# Substitutions in a minibinder against a diphthamide synthesis protein

Target, a diphthamide synthesis protein from Methanomicrobiaceae (possibly one domain of it): ATGADEILFVGTGVFHPTGIQLATHARVVALDPFTGEARIVDASRLVRRRAAVMAKAQDAASFGIIVSTKSGQQRMELARRLVALSDRAFLVAMREVSPAGMLDLGFGAYVNTACPRLAYDDQVRFPVPVLTPPEFEILCGARAWEDYAIDEYLAP

Starting minibinder, 66 residues: HERDYLIPIIVPSDVKPIKIIIEQAEIVKEIGKKYPDAEIRMYQDGKTFYLSLDEYGNPVVYVEQN

The predicted pose of the binder on its target:
Amino acid sequence: ATGADEILFVGTGVFHPTGIQLATHARVVALDPFTGEARIVDASRLVRRRAAVMAKAQDAASFGIIVSTKSGQQRMELARRLVALSDRAFLVAMREVSPAGMLDLGFGAYVNTACPRLAYDDQVRFPVPVLTPPEFEILCGARAWEDYAIDEYLAP
Amino acid sequence: HERDYLIPIIVPSDVKPIKIIIEQAEIVKEIGKKYPDAEIRMYQDGKTFYLSLDEYGNPVVYVEQN
Repeated sequence: ATGADEILFVGTGVFHPTGIQLATHARVVALDPFTGEARIVDASRLVRRRAAVMAKAQDAASFGIIVSTKSGQQRMELARRLVALSDRAFLVAMREVSPAGMLDLGFGAYVNTACPRLAYDDQVRFPVPVLTPPEFEILCGARAWEDYAIDEYLAP
Repeated sequence: HERDYLIPIIVPSDVKPIKIIIEQAEIVKEIGKKYPDAEIRMYQDGKTFYLSLDEYGNPVVYVEQN
């Protein structure tokens, strides 16, 4: 028995309410406080898009686990955990996460521990699949597909 | 205090750095047992990539960006 049938999210943006739906399995309604418009959140379109990216990445010979040096040590502990999941994973430090840097190195896929939006918003710009940490965990068997989560870096 | 253990490598233009990085990751880990500040510098077409160990002994590739 869950505790909630329906959740109202008040705000703008897509990732917070999608993340809530995935975590709770509840029906989530997003209300834009500036327009008064409400919509039912549907994570399935995002999840299908990400599954396709993951399918392309699953046979990569090697993975670059990206850590940005621009903001310091934000997620180094996460990156170290991720690289330990696979003998085919290597830590890659970049100040700017860029398509050119990815092409220069030549990894078959990357995992982004920098700004979470890079994997979601910029995938079309990247020459190879760029995964989120939860997606890489699923590929490596460390997370069940049913526990798919949005990669978000949020302060309360 | 002592000089870092630095290994320069010229990467041919027709070789993707990933091939060298994979080979050198094991080497830098072995060197790092004695020289934890060891660094392998790979030069290709005016670009520089660095391979060294973090404080936990993990190889890290640093991409030089200007």

The site centred on a target strand running from Phe90 to Met94, followed by a loop carrying Arg95 and Glu96. Nearby lay the target's helical Leu103, Asp104 and Leu105, its loop residues Gly106 and Phe107, Ser62 on a strand and Arg80 on a helix.

The starting binder paired its fourth strand with the target strand through backbone hydrogen bonds from Val61 and Val63. Its helix covered the target's Phe90 and the stretch from Asp104 to Phe107, while its third strand supplied salt bridges to the target's Asp104 and Arg80.

All structures and binding effects here are model predictions, and experiments might show otherwise. Each mutant was made from the best design so far, the incumbent, and compared with it.

## E55M + Y56K + P59G + V61I

This mutant ranked far lower, with no reliable bound structure. The binder's Tyr56 had rested against target Arg80, which a lysine might repel. Gly59 could have loosened the pairing strand, while Ile61 added bulk to it. Binder Glu55 had only grazed Arg80. No single substitution could be blamed.

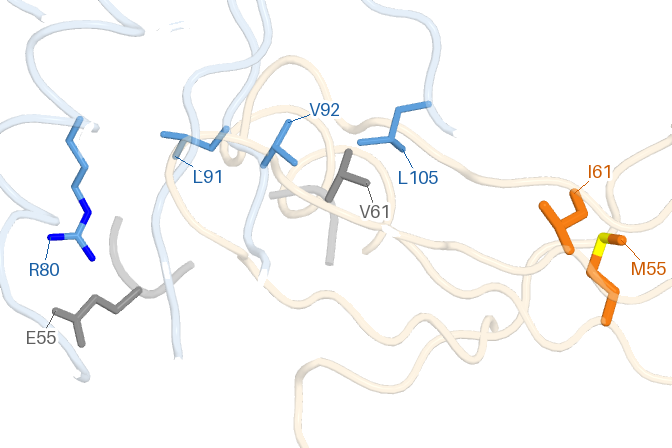
V61I and E55M, laid onto the earlier pose near target Arg80 and Leu91, with old side chains gray, new ones orange and target residues blue. These views use one predicted model apiece and draw its polar contacts as dashes; a bond that most other predictions lack is treated as absent in the text.

## I22T + E55I + V60T + V63P

Computed binding fell sharply, and the pose became uncertain. The binder's Val63 had hydrogen-bonded to the backbone of target Ala93 and packed against Met94 and Leu105. Proline lacks an amide hydrogen and probably disrupted that pairing. The threonines also brought polar groups to the contacts with target Phe90 and Leu91.

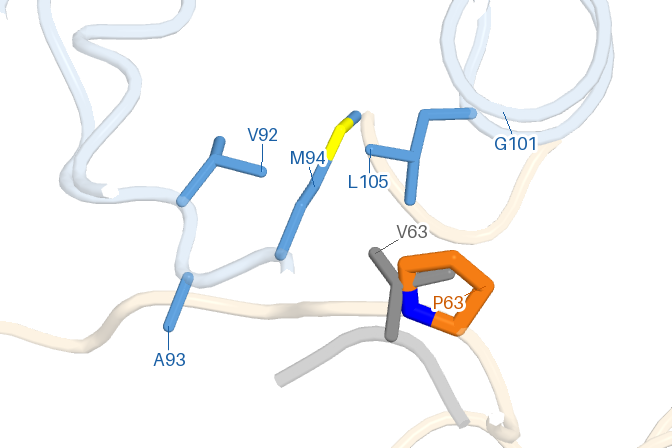
V63P, laid onto the earlier pose near target Ala93, Met94 and Leu105.

## K47H + D54G + E55Q + V60A

These substitutions were predicted to weaken binding greatly, leaving no dependable pose. Both salt bridges were at stake: binder Lys47 to target Asp104, and binder Asp54 to target Arg80. Histidine is shorter than lysine and mostly neutral, and glycine has no side chain. Ala60 also offered less surface to target Leu91.

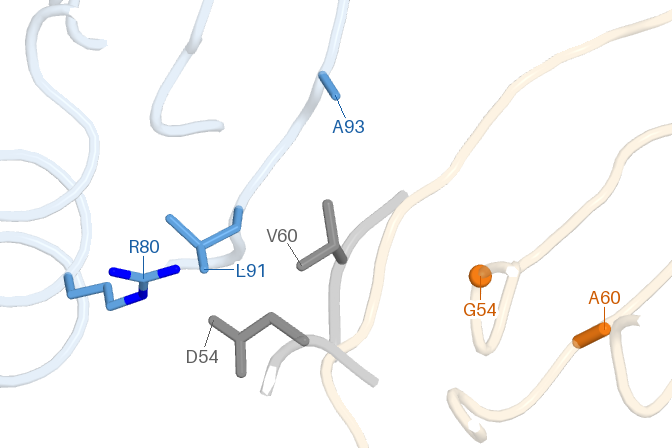
D54G and V60A, laid onto the earlier pose near target Arg80 and Leu91.

## F49Q + Q65V

The pair ranked far lower and could not be placed with confidence. The binder's Phe49 had covered target Asp104 and Leu105, a surface probably less suited to polar glutamine. Valine at 65 could not reproduce the glutamine's side-chain hydrogen bonds to the backbone of target Arg95 and Glu96.

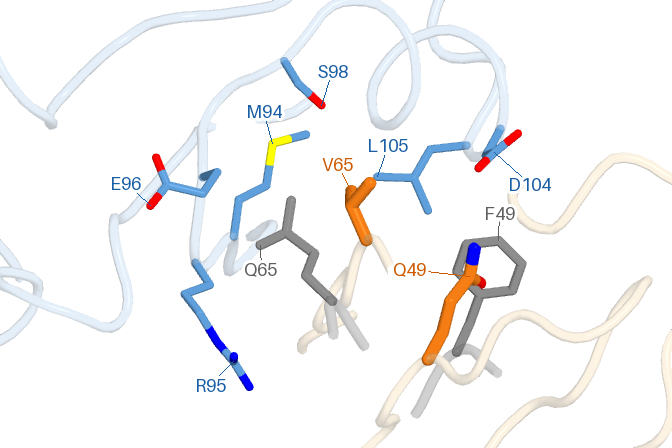
Q65V and F49Q beside target Arg95, Glu96, Asp104 and Leu105.

## P17D + F49Y + V63P + N66Q

Computed binding dropped steeply, with no settled pose. Proline again interrupted the pairing strand, and Asp17 put a negative charge where the binder's Pro17 had touched target Asp104 and Leu105. Either could have masked the milder changes, a hydroxyl added at 49 and a longer side chain at 66, which had only brushed target Arg95.

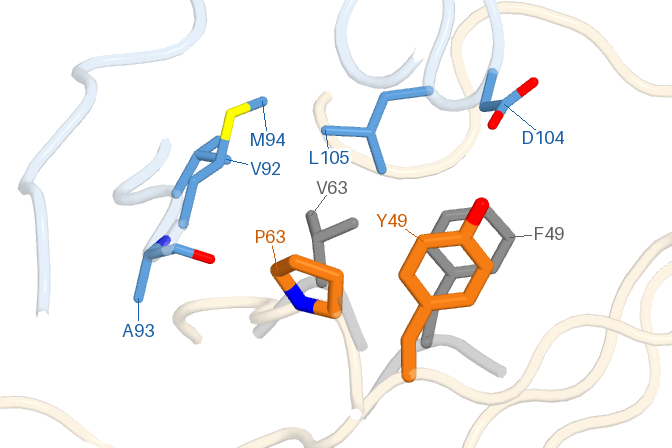
V63P and F49Y, laid onto the earlier pose near target Ala93, Met94 and Leu105.

## I22K + Y50R

This mutant was predicted to strengthen binding and became the incumbent. The binder's Lys22 packed against target Phe90 as isoleucine had, presumably through its hydrocarbon stem. Position 50 had no lasting target contact before or after.

The helix contacts shifted: binder Ile21 gained Phe90 while Ala25 lost it, Ile18 reached target Ser62, and Lys16 hydrogen-bonded to the backbone of target Leu103. Better seating of the helix may explain the gain, but neither substitution was tested alone.

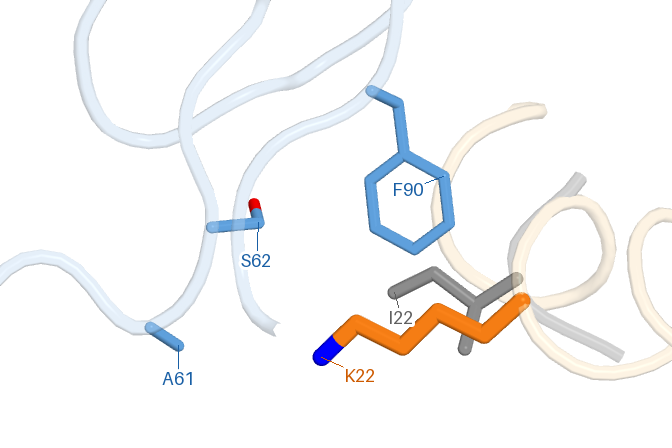
I22K beside target Ser62 and Phe90.

## V61W + Q65H

The mutant ranked far below the new incumbent and lacked a credible pose. The binder's Val61 had formed backbone hydrogen bonds with target Leu91 and Ala93, and a bulky tryptophan may have kept the strands apart. His65 also replaced the glutamine that had bonded to the target loop.

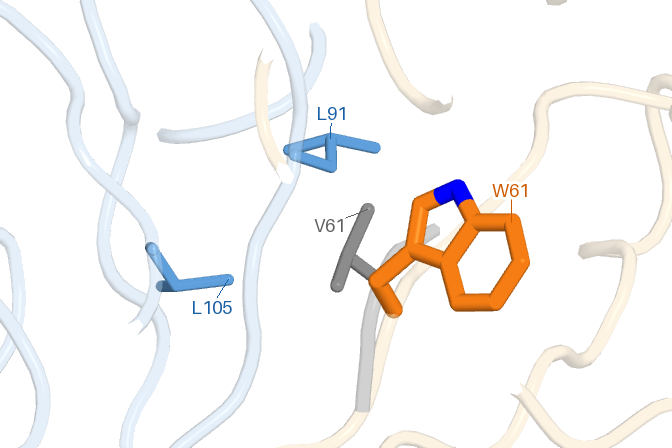
V61W beside target Leu91 and Leu105.

## V11I + K22E + I27K + Q65E

Computed binding went up, and this mutant became the incumbent. The binder's Glu22 kept the contact with target Phe90 despite the charge reversal, and Ala25 regained its own. Positions 11 and 27, on the first strand and the helix, had no regular target contact in either form.

Binder Glu65 lost the glutamine's hydrogen bonds and only grazed target Arg95 and Glu96. The contacts therefore did not readily explain the gain; longer-range electrostatics or changes within the binder may have contributed.

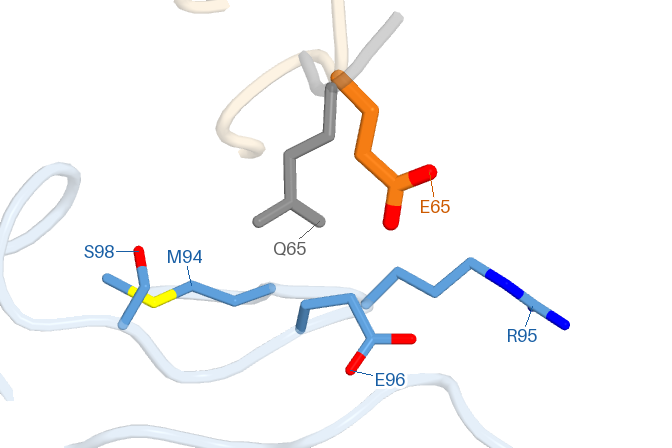
Q65E beside target Arg95 and Glu96.

## P59L + V61W

This pair was predicted to weaken binding severely, and no trustworthy pose emerged. The binder's Pro59 had scarcely met target Leu91, though it may have shaped the pairing strand. Tryptophan at 61 had now accompanied a collapse with two different partners, suggesting that it fitted poorly.

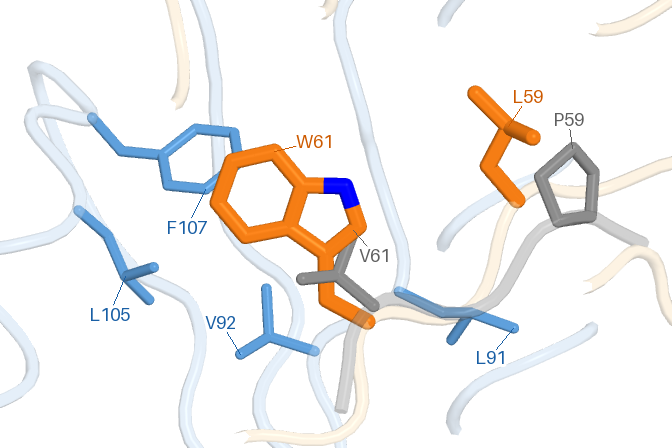
V61W and P59L beside target Leu91, Leu105 and Phe107.

## I18L + E22D + E55M + E65K

The mutant ranked much lower, without a well-defined complex. The binder's Ile18 had packed against target Ser62, Phe90, Gly106 and Phe107, and leucine's different branching may have altered that fit. Asp22 shortened the side chain facing Phe90, while Lys65 placed positive charge near target Arg95. Position 55 had been clear of the target.

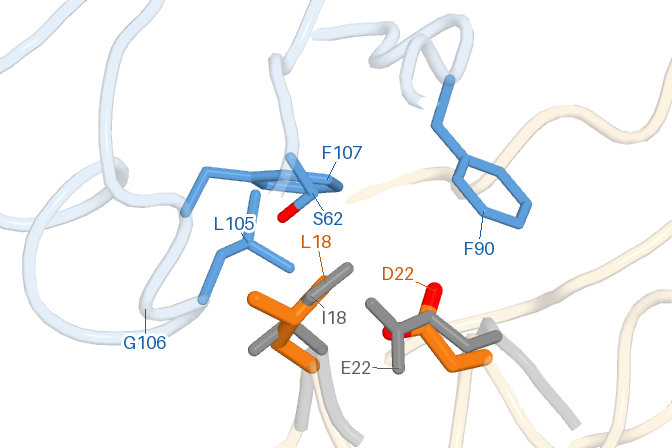
I18L and E22D beside target Ser62, Phe90 and Phe107.

## A25V + K47I + P59Y + V61E

Computed binding went far down, and the placement became unreliable. The binder's Ile47 could not form the salt bridge to target Asp104, and Glu61 brought charge into the strand pairing with a largely nonpolar target segment. Val25 and Tyr59 added bulk near target Phe90 and Leu91, respectively.

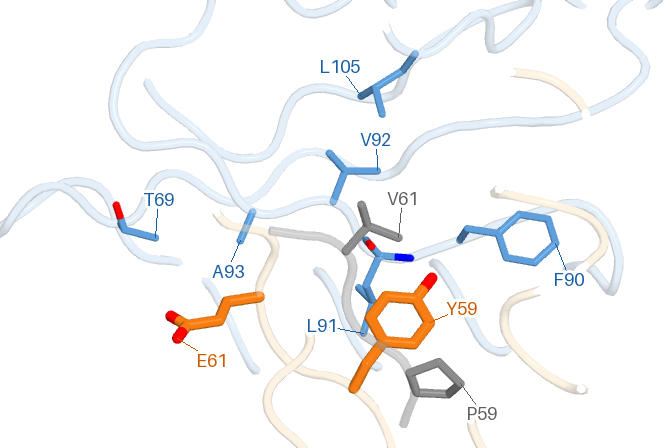
V61E and P59Y, laid onto the earlier pose near target Phe90, Leu91 and Ala93.

## P17K + F49Y + E55K + V63L

These substitutions ranked far lower and gave no convincing pose. The binder's Pro17, Phe49 and Val63 had all touched target Leu105, so changing them together may have spoiled a shared hydrophobic patch. Leucine can keep backbone hydrogen bonds, but favors strands less than valine does. Lys55 reversed a charge with no stable target contact.

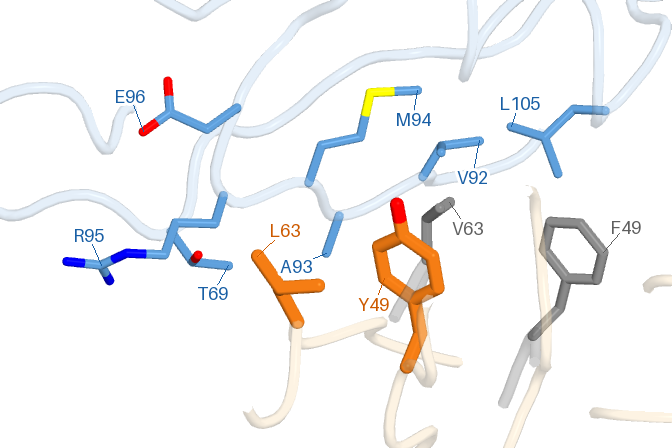
V63L and F49Y, laid onto the earlier pose near target Met94 and Leu105.

## K16T + K47Q + V63T + E65D

Predicted binding weakened greatly, with the pose left unresolved. Neutral Gln47 gave up the binder's salt bridge to target Asp104. Thr63 kept valine's shape but brought a hydroxyl to the contact with target Met94 and Leu105. Binder Lys16 and Glu65 had made only glancing contacts in the incumbent, so they seemed less likely causes.

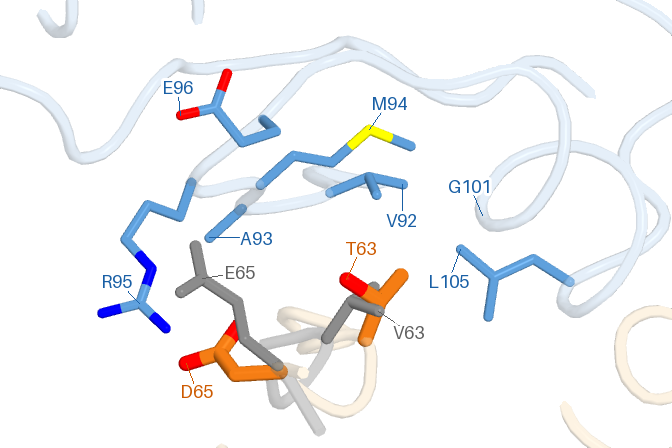
V63T and E65D beside target Met94, Arg95, Glu96 and Leu105.

## E22K + E65Q

This double reversion ranked lower. The binder's Lys22 still packed against target Phe90, and Gln65 recovered its hydrogen bonds to the backbone of target Arg95 and Glu96. Restoring those bonds thus did not ensure a better prediction. At least one of the two glutamates appeared useful, for reasons the contacts did not reveal.

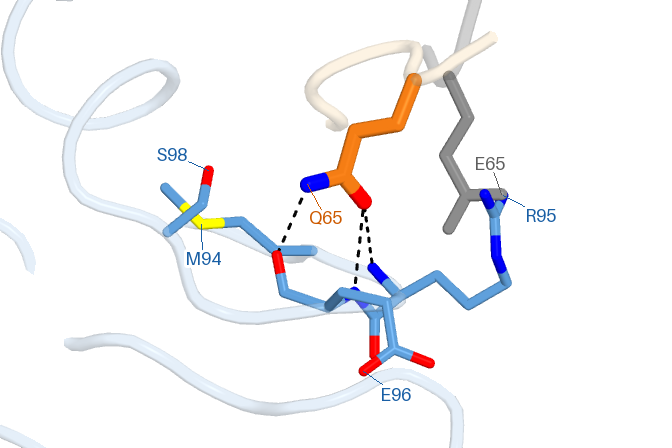
E65Q beside target Arg95 and Glu96.

## I18L + E22R + E55Q + V61A

Computed binding fell markedly, although a pose was retained. The binder's Leu18 kept its backbone bond to target Leu105 and packed there, but lost Ser62 and Phe90. Binder Arg22 also left Phe90 and only skimmed the target's Ala61. The binder's own Ala61 preserved the strand hydrogen bonds and touched Phe90, while Gln55 stayed clear.

Intact backbone pairing was evidently insufficient, and poorer helix packing around Phe90 was a plausible cause.

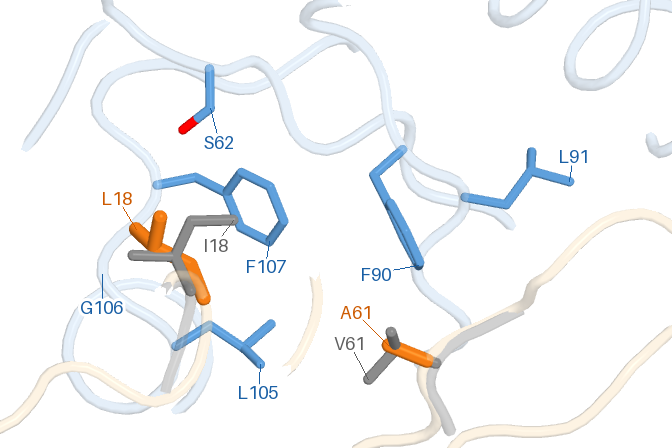
I18L and V61A beside target Phe90, Leu91 and Leu105.

## Y5L + E22K + A25S + F49L

This mutant ranked about level with the incumbent, which was kept. The binder's Lys22 and Ser25 both maintained contact with target Phe90, and position 5 remained away from the target. Binder Leu49 held target Leu105 but lost Asp104; Lys47 no longer packed against Asp104, nor Val63 against Leu105. These losses were either tolerable or offset elsewhere.

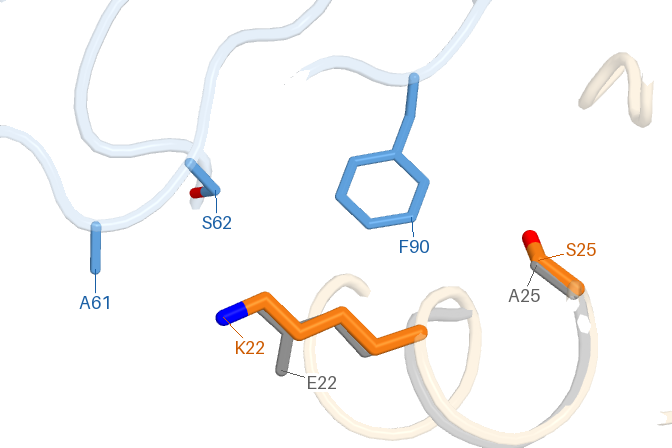
E22K and A25S beside target Ser62 and Phe90.

## E22D + E55R

The pair was predicted to weaken binding drastically, and no secure pose remained. Aspartate is shorter than glutamate and less favorable in helices, so the binder's Asp22 may have covered target Phe90 poorly, as suspected earlier. Binder Glu55 had lacked a lasting contact, but arginine there might have been repelled by target Arg80.

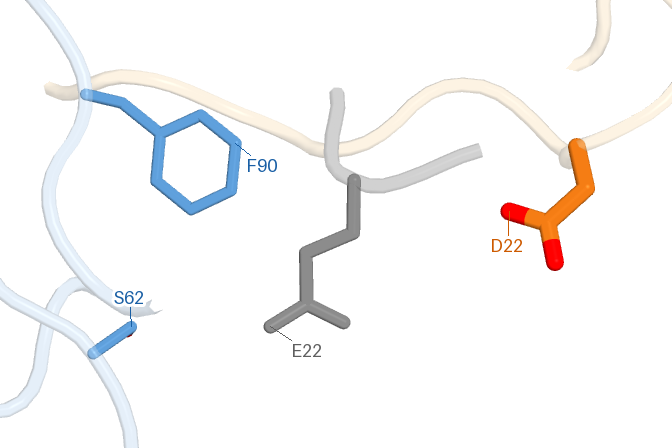
E22D, laid onto the earlier pose near target Ser62 and Phe90.

## The final design

The best design carried I22E + Y50R + V11I + I27K + Q65E. It ranked far higher than the start, and its predicted interface was confident.

Final sequence: HERDYLIPIIIPSDVKPIKIIEEQAEKVKEIGKKYPDAEIRMYQDGKTFRLSLDEYGNPVVYVEEN

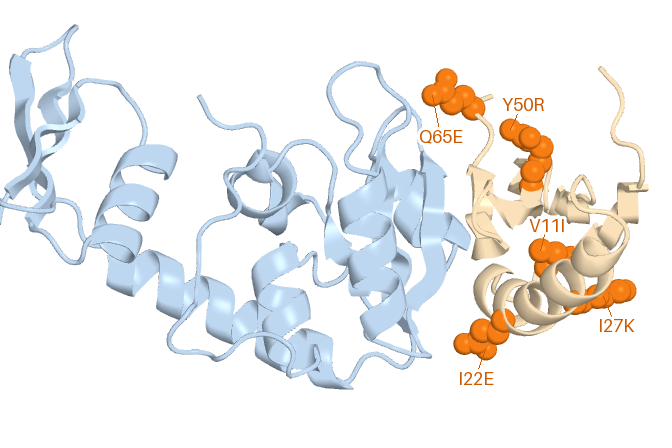
The final complex, with the target pale blue, the binder pale orange and side chains that differ from the start as orange spheres.

## What the target wants from a binder

The predictions favored a binder strand paired with target Leu91 and Ala93, with valines at 61 and 63 and packing from Val60 and Tyr62. Every mutant altered at 61 or 63 ranked far lower, though always with other substitutions present. Proline, bulk and polarity there looked best avoided.

On the binder helix, they favored Ile18 against target Phe90 and Phe107, supported at Phe90 by Ile21, a small residue at 25, and glutamate or lysine at 22. Aspartate, threonine and arginine at 22 appeared only in much lower-ranked mutants.

Around target Leu105, the predictions favored nonpolar binder residues: Pro17, Val63 and phenylalanine or perhaps leucine at 49. They also favored keeping binder Lys47 opposite target Asp104, and binder Asp54 and Tyr56 beside target Arg80. Binder position 65 did not need hydrogen bonds to the target loop, and the best design carried glutamate there.